Substitutions in a minibinder against a NIPSNAP domain-containing protein

The target is a NIPSNAP domain-containing protein from a Gammaproteobacteria bacterium.

Target sequence: MLYEIRNYHFNPELFEDYKTWARNEAGPYLRDNLDIVGFWVDSGIPAEINGEPMDALGSANITWIIRWEDMAQRESQFEATLTSPEWTDIFSRVPGGIDSYRRREAKFFEEL

Starting binder sequence: MERRPGETLSEYFRRVAAPYLEELREDEGFSDEEIAFLRGGVASAAIFLEGRPDKRDSEELARQFEWLRALAEELKARRDAARQ

Structure prediction before any mutation:
Amino acid sequence: MLYEIRNYHFNPELFEDYKTWARNEAGPYLRDNLDIVGFWVDSGIPAEINGEPMDALGSANITWIIRWEDMAQRESQFEATLTSPEWTDIFSRVPGGIDSYRRREAKFFEEL
Amino acid sequence: MERRPGETLSEYFRRVAAPYLEELREDEGFSDEEIAFLRGGVASAAIFLEGRPDKRDSEELARQFEWLRALAEELKARRDAARQ
Repeated sequence: MLYEIRNYHFNPELFEDYKTWARNEAGPYLRDNLDIVGFWVDSGIPAEINGEPMDALGSANITWIIRWEDMAQRESQFEATLTSPEWTDIFSRVPGGIDSYRRREAKFFEEL
Repeated sequence: MERRPGETLSEYFRRVAAPYLEELREDEGFSDEEIAFLRGGVASAAIFLEGRPDKRDSEELARQFEWLRALAEELKARRDAARQ
């Protein structure tokens, strides 16, 4: 099994709009088409950080995790999910458009 | 249009797609609604193209541009059908 962890720094000024859009539109679609382990937003509780200084953007305010059999499945199924007419319509309404994502990160983890 | 040093496939696709969408609006008369929808498509393909640097190739870019054109042709076909 392969786990894809996606961390986003979404524009804080549009974050409440994002939560509404994600709850009502993106979340249901993505859950119906992908094996989602979780899809979470920042609670507002300050992050607890120990170590080297963080980047200027701080901690991600959106995290979601997708489970895959392998990278081959991820490449085919993620493309199919993101290029469907239904997703194209849903994503056309992401608050503030794609530029509202100040940073996007995808990491690929294995289970211990 | 030439890819810039350090530019990802995702960034390049968005940069090339922008003038294409402008041509559709100016030369083909696409509505603001149709262009907004196509921007959603560009954004979706751009997210998919966000990947490991070693997976970039011209075939992947060509496939995404072909998909974007097909999406635009679908909108055009719907407009033509609605006039009948």

All structures and effects described here come from computation, and none has been measured by experiment.

Glu50Met + Glu60Asp is strongly disfavored by the calculation. In the starting binder, which serves as the baseline, loop residue Glu50 lies against the target's Arg104 and forms a salt bridge with it, while Glu60 in helix 3 sits near the like charge of the target's Glu79. The variant cannot be placed with confidence. Losing the salt bridge is a plausible cause, but the two substitutions cannot be separated.

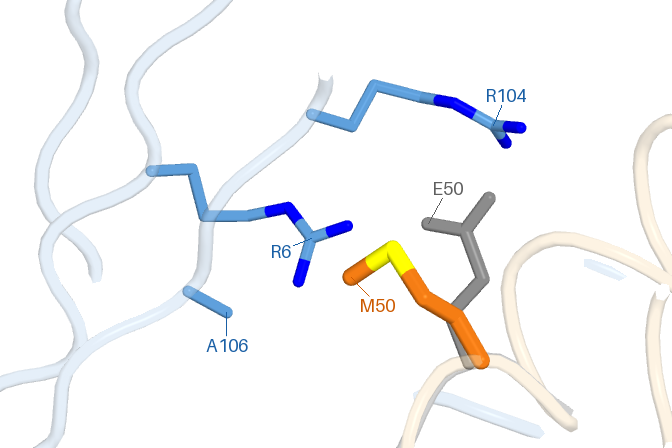
Glu50Met near the target's Arg6, Arg104 and Ala106, with the old side chain in gray, the new one in orange and target residues in blue. In every panel, a dashed line is a polar contact in that particular model; the text goes by what most predictions agree on, which may be fewer bonds.

With Ile47Leu, predicted binding is weaker. Ile47, in the binder's helix 2, packs against the target's Phe91, Ile98 and Arg104, whereas the leucine variant has no reliable pose. Leucine is just as large and about as hydrophobic, so the site seems sensitive to where the side chain branches.

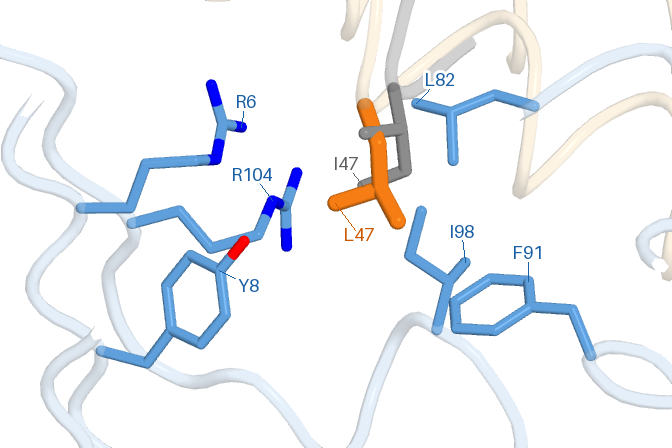
Ile47Leu with target residues including Phe91, Ile98 and Arg104.

Arg14Tyr + Arg63Val underperforms the baseline by a wide margin in silico. Arg14 in helix 1 touches the target's Ile98 and pairs with its Asp99, and Arg63 in helix 3 pairs with the target's Glu79. Neither replacement carries a charge to answer these carboxylates, which may be why no dependable complex emerges, though the share of each is unknown.

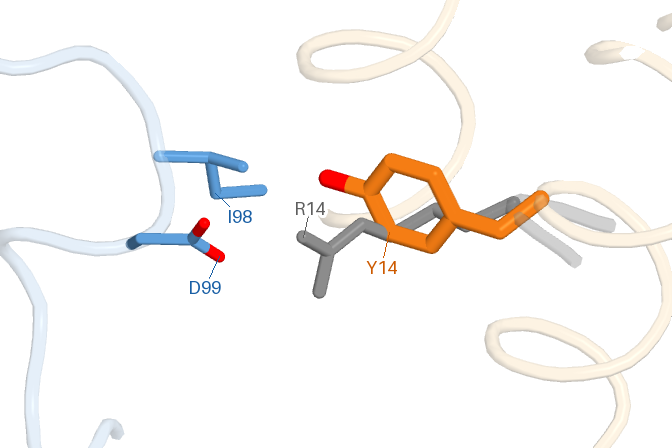
Arg14Tyr beside the target's Ile98 and Asp99.

Ile47Glu is expected to reduce affinity sharply, and the binder's position becomes uncertain. A carboxylate might in principle pair with the target's Arg104, but it would also face the target's Phe91 and Ile98. The likely cost is that of stripping water from a charge while giving up the isoleucine's nonpolar packing.

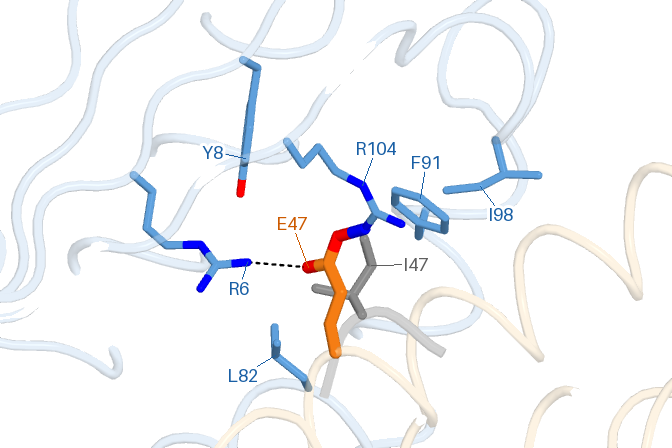
Ile47Glu with the target's Phe91, Ile98, Arg104 and their neighbors.

The modelled interface deteriorates badly with Phe48Tyr + Leu71Gly, leaving no trustworthy pose. Phe48 in helix 2 rests on the target's Glu79, and Leu71 in helix 3 only grazes the target's Thr88. The added hydroxyl may be hard to accommodate, or the glycine may loosen helix 3; this variant cannot tell us which.

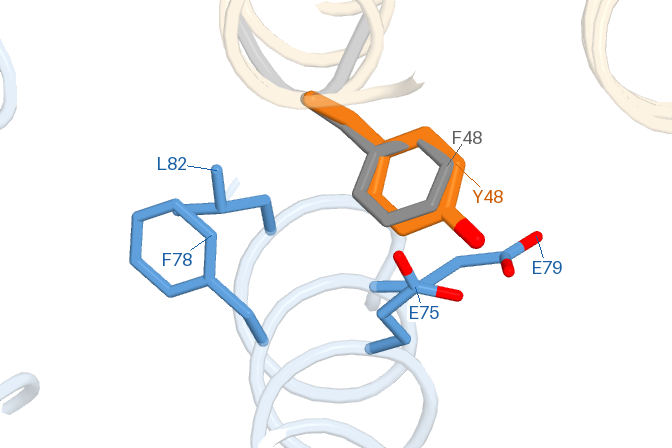
Phe48Tyr, laid onto the earlier design's pose, with the target's Glu75, Phe78, Glu79 and Leu82.

Gln64Arg leaves predicted binding essentially unchanged. Gln64 in helix 3 hydrogen-bonds to the target's Glu79, and the arginine instead packs against that residue and forms a salt bridge, while the binder's Glu60 is no longer close to it. With the binder's Arg63 already paired to Glu79, another positive charge perhaps adds little. The baseline keeps its glutamine.

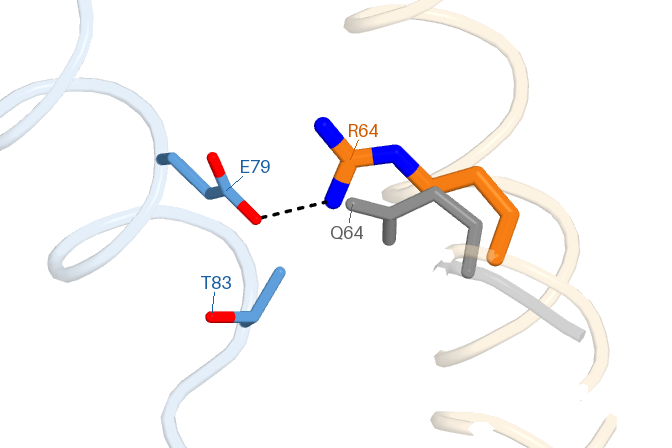
Gln64Arg next to the target's Glu79 and Thr83.

Asp54Arg + Trp67Phe is favored by the calculation. Loop position 54 has no persistent target contact with either side chain. In helix 3, Trp67 packs on the target's Thr83 and hydrogen-bonds to its backbone; phenylalanine gives up that bond but packs on both Thr83 and Ser84, and the binder's Leu71 now settles against the target's Pro85 and Thr88. The smaller ring may let the helix sit closer, although the charge reversal could also contribute. Both substitutions enter the baseline.

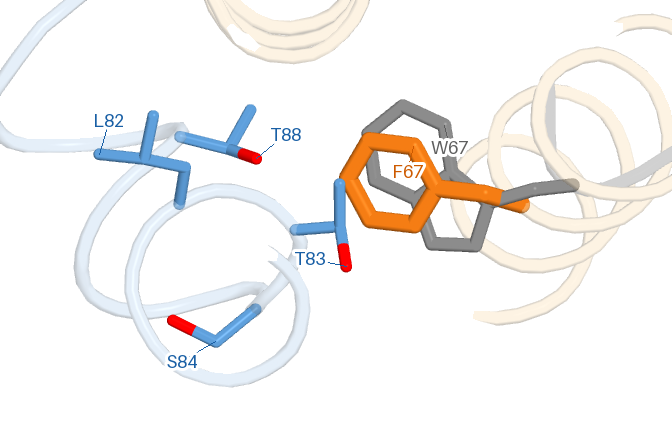
Trp67Phe with the target's Leu82, Thr83, Ser84 and Thr88.

Predicted binding is much weaker with Ser44Thr. Ser44 in helix 2 hydrogen-bonds to the target's Trp87. Threonine keeps that bond and, along with the binder's Phe48, picks up packing on the target's Leu82. In helix 3, however, Gln64 loses its hydrogen bond to the target's Glu79 and Phe67 leaves the target's Ser84, while Glu60 moves away from Glu79. The extra methyl group probably shifts the binder at a spot with little spare room.

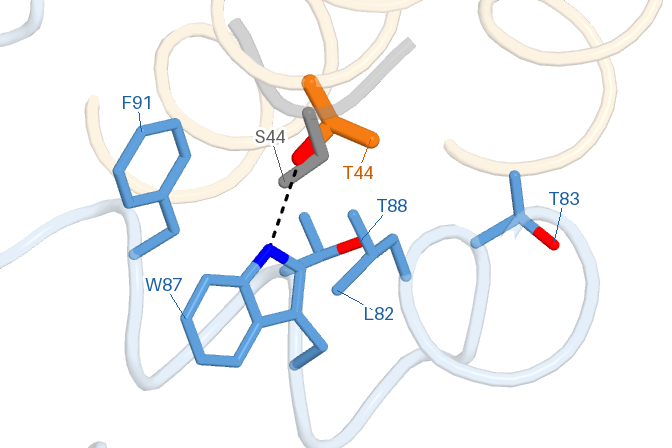
Ser44Thr with target residues including Leu82, Trp87 and Phe91.

Ser44Asn + Arg54Asn underperforms in silico. Asn44 trades the bond to the target's Trp87 for one to the backbone of Leu82 and packs on Phe91, while position 54 still makes no lasting contact. The binder's Phe48 gains the target's Leu82 and Thr83, and its Glu74 gains Pro85, but its Ala43, Phe67 and Leu71 lose the target's Phe91, Ser84 and Pro85, respectively. This again suggests crowding at position 44, though removing Arg54 may matter too.

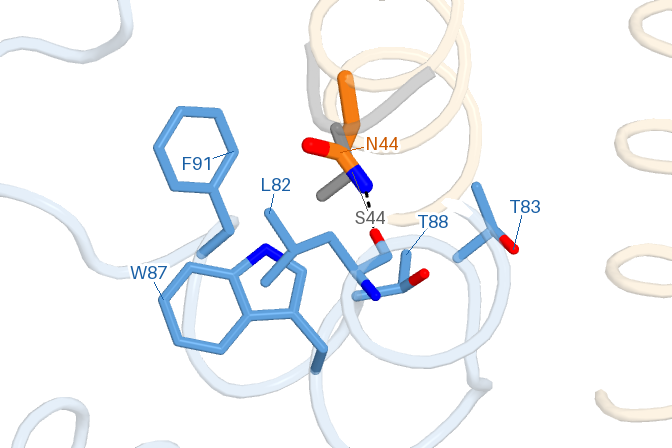
Ser44Asn with the target's Leu82, Thr83, Trp87, Thr88 and Phe91.

Glu50Ser is heavily disfavored by the calculation, and no convincing pose remains. Serine is polar but short and neutral, so it cannot replace the salt bridge to the target's Arg104. As a lone substitution, it points to that charge pair as an anchor for the binder's loop.

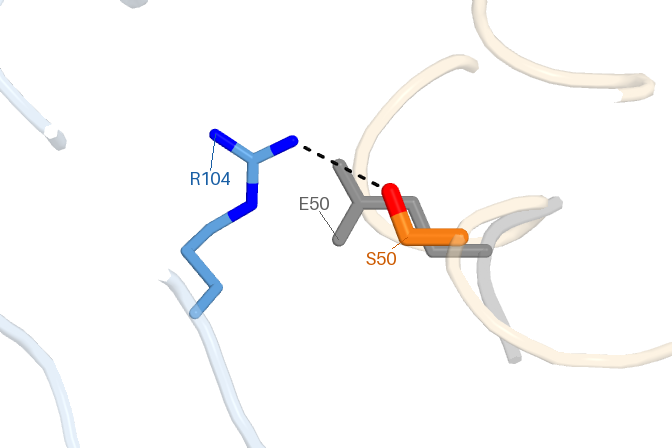
Glu50Ser opposite the target's Arg104.

For Ile47Lys, the expected loss of affinity is large. The baseline isoleucine packs on the target's Phe91 and Ile98, while the lysine variant fails to dock consistently. An amino group presumably suits this nonpolar patch poorly, especially with the target's Arg6 and Arg104 nearby. Together with leucine and glutamate, it suggests that both shape and hydrophobicity count here.

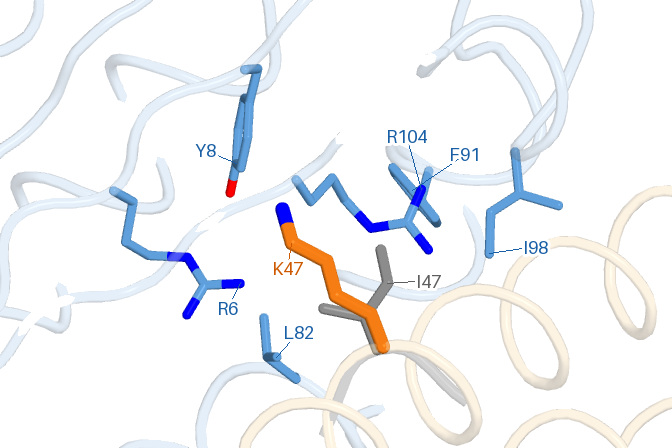
Ile47Lys, laid onto the earlier design's pose, with target residues including Arg6, Phe91, Ile98 and Arg104.

The modelled interface improves with Phe48Leu. In the baseline, Phe48 packs on the target's Phe78 and Glu79. Leucine keeps both and adds Leu82, which the binder's Ile47 now reaches as well. A compact aliphatic side chain appears to fit this target helix better than a flat ring, even though the binder's Phe67 and Leu71 lose the target's Ser84 and Pro85. Leu48 joins the baseline.

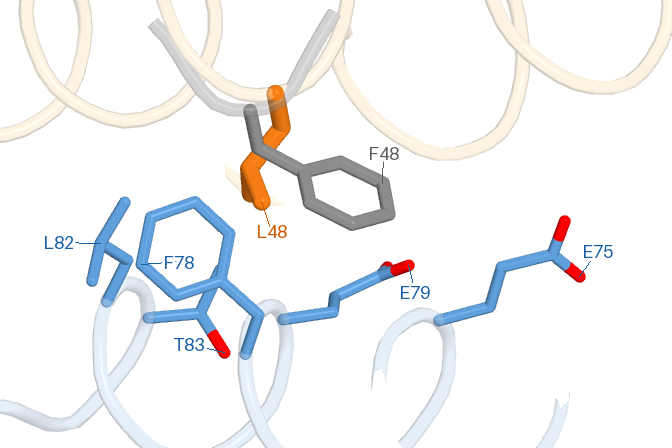
Phe48Leu with target residues including Phe78, Glu79 and Leu82.

Arg14Ser is expected to reduce affinity. The salt bridge to the target's Asp99 disappears, and serine finds no stable partner. Elsewhere, the binder's Ile47 gains the target's Phe78, Gln64 loses its bond to the target's Glu79, and Glu60 moves away from that residue. The arginine's length and charge seem to tether helix 1 to the target.

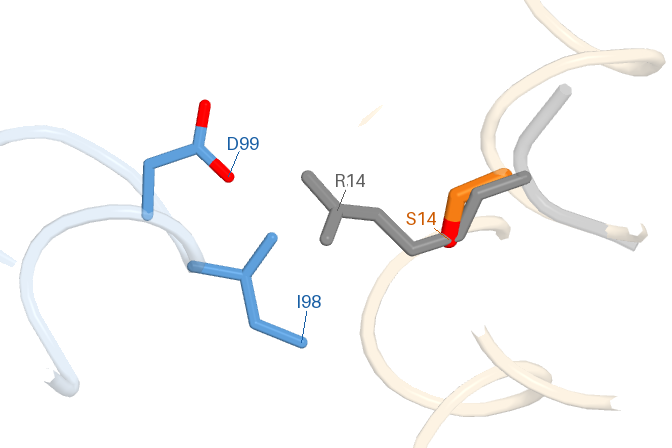
Arg14Ser near the target's Ile98 and Asp99.

Ser44Asp falls far below the baseline in silico, with no credible pose. By now Ser44 packs on the target's Leu82 and hydrogen-bonds to both its backbone and Trp87. A serine hydroxyl can donate and accept hydrogen bonds, whereas a carboxylate only accepts. Aspartate probably adds a poorly solvated charge to the crowding already suspected for threonine and asparagine.

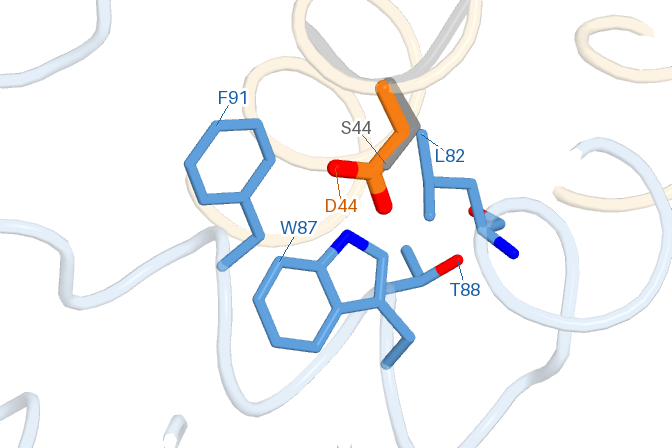
Ser44Asp, laid onto the earlier design's pose, with the target's Leu82, Trp87, Thr88 and Phe91.

With Glu50Leu, predicted binding is far weaker and the binder's placement is unresolved. Leucine could lie along the aliphatic part of the target's Arg104 but cannot pair with its charge. Methionine, serine and leucine all lack the carboxylate, which is the simplest explanation for their shared outcome.

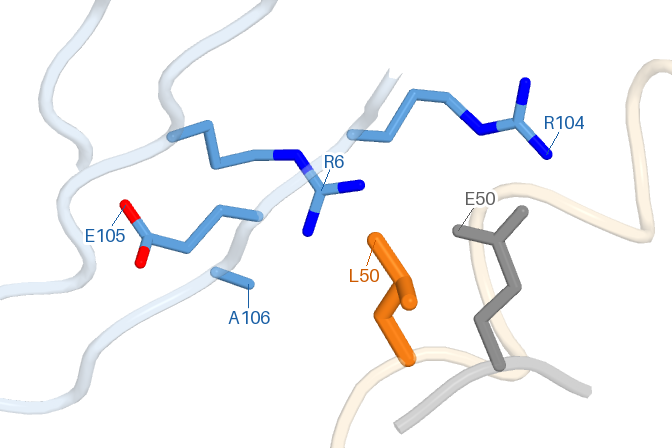
Glu50Leu with the target's Arg6, Arg104, Glu105 and Ala106.

Gly40Ala is expected to enhance affinity. Gly40 in helix 2 only brushes the target's Thr88, Phe91 and Ser92, whereas the alanine packs on Phe91 and Ser92. In helix 3, Glu74 comes to rest on the target's Pro85 and Arg78 forms a salt bridge with the target's Asp89, although the binder's Ile47 loses the target's Leu82. The methyl group likely fills a small gap and may also steady the helix. Ala40 is carried into the baseline.

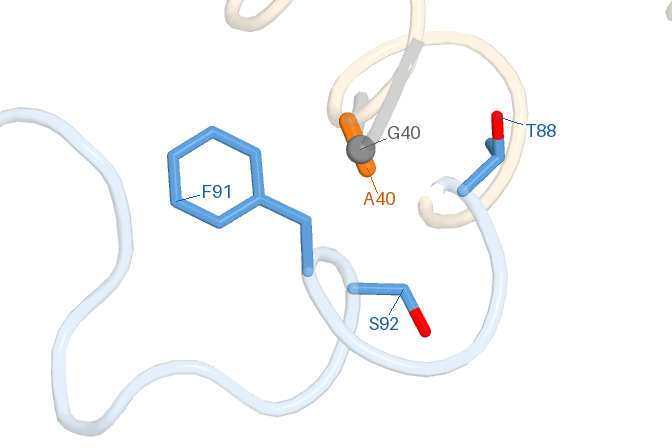
Gly40Ala with the target's Thr88, Phe91 and Ser92.

The best design overall carries Gly40Ala + Phe48Leu + Asp54Arg + Trp67Phe. Its modelled interface is confident, and its predicted binding is much stronger than that of the starting binder.

Final binder sequence: MERRPGETLSEYFRRVAAPYLEELREDEGFSDEEIAFLRAGVASAAILLEGRPRKRDSEELARQFEFLRALAEELKARRDAARQ

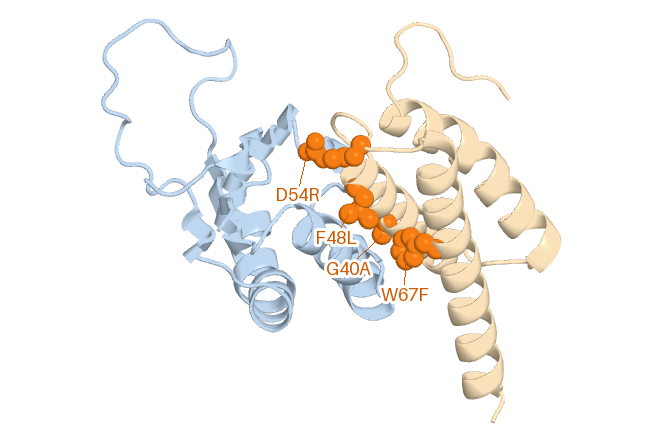
The final complex, with the target in pale blue, the binder in pale orange and the side chains that differ from the start as orange spheres.

For this target, the predictions favor a closely fitted helix 2 at the center of the interface. That means alanine at binder positions 40 and 43 against the target's Phe91, a small hydroxyl from Ser44 between the target's Leu82 and Trp87, isoleucine at 47 on the target's Phe91 and Ile98, and leucine at 48 on the target's Phe78, Glu79 and Leu82. The binder's Phe37, Phe67 and Leu71 extend the packing over the target's Thr83, Thr88 and Asp89, although Phe37 is untested and Phe67 is favored only in company with Arg54.

Around this center, the predictions favor complementary charges, above all the binder's Glu50 against the target's Arg104, followed by its Arg14 against Asp99. In the final model, the binder's Arg54, Arg63 and Arg78 also pair with the target's Glu75, Glu79 and Asp89, respectively, though none is tested alone, and glutamine and arginine serve about equally at position 64. The calculations argue against removing the charge at 50 or 14, enlarging or charging position 44, and giving position 47 a charge or even a different branching pattern.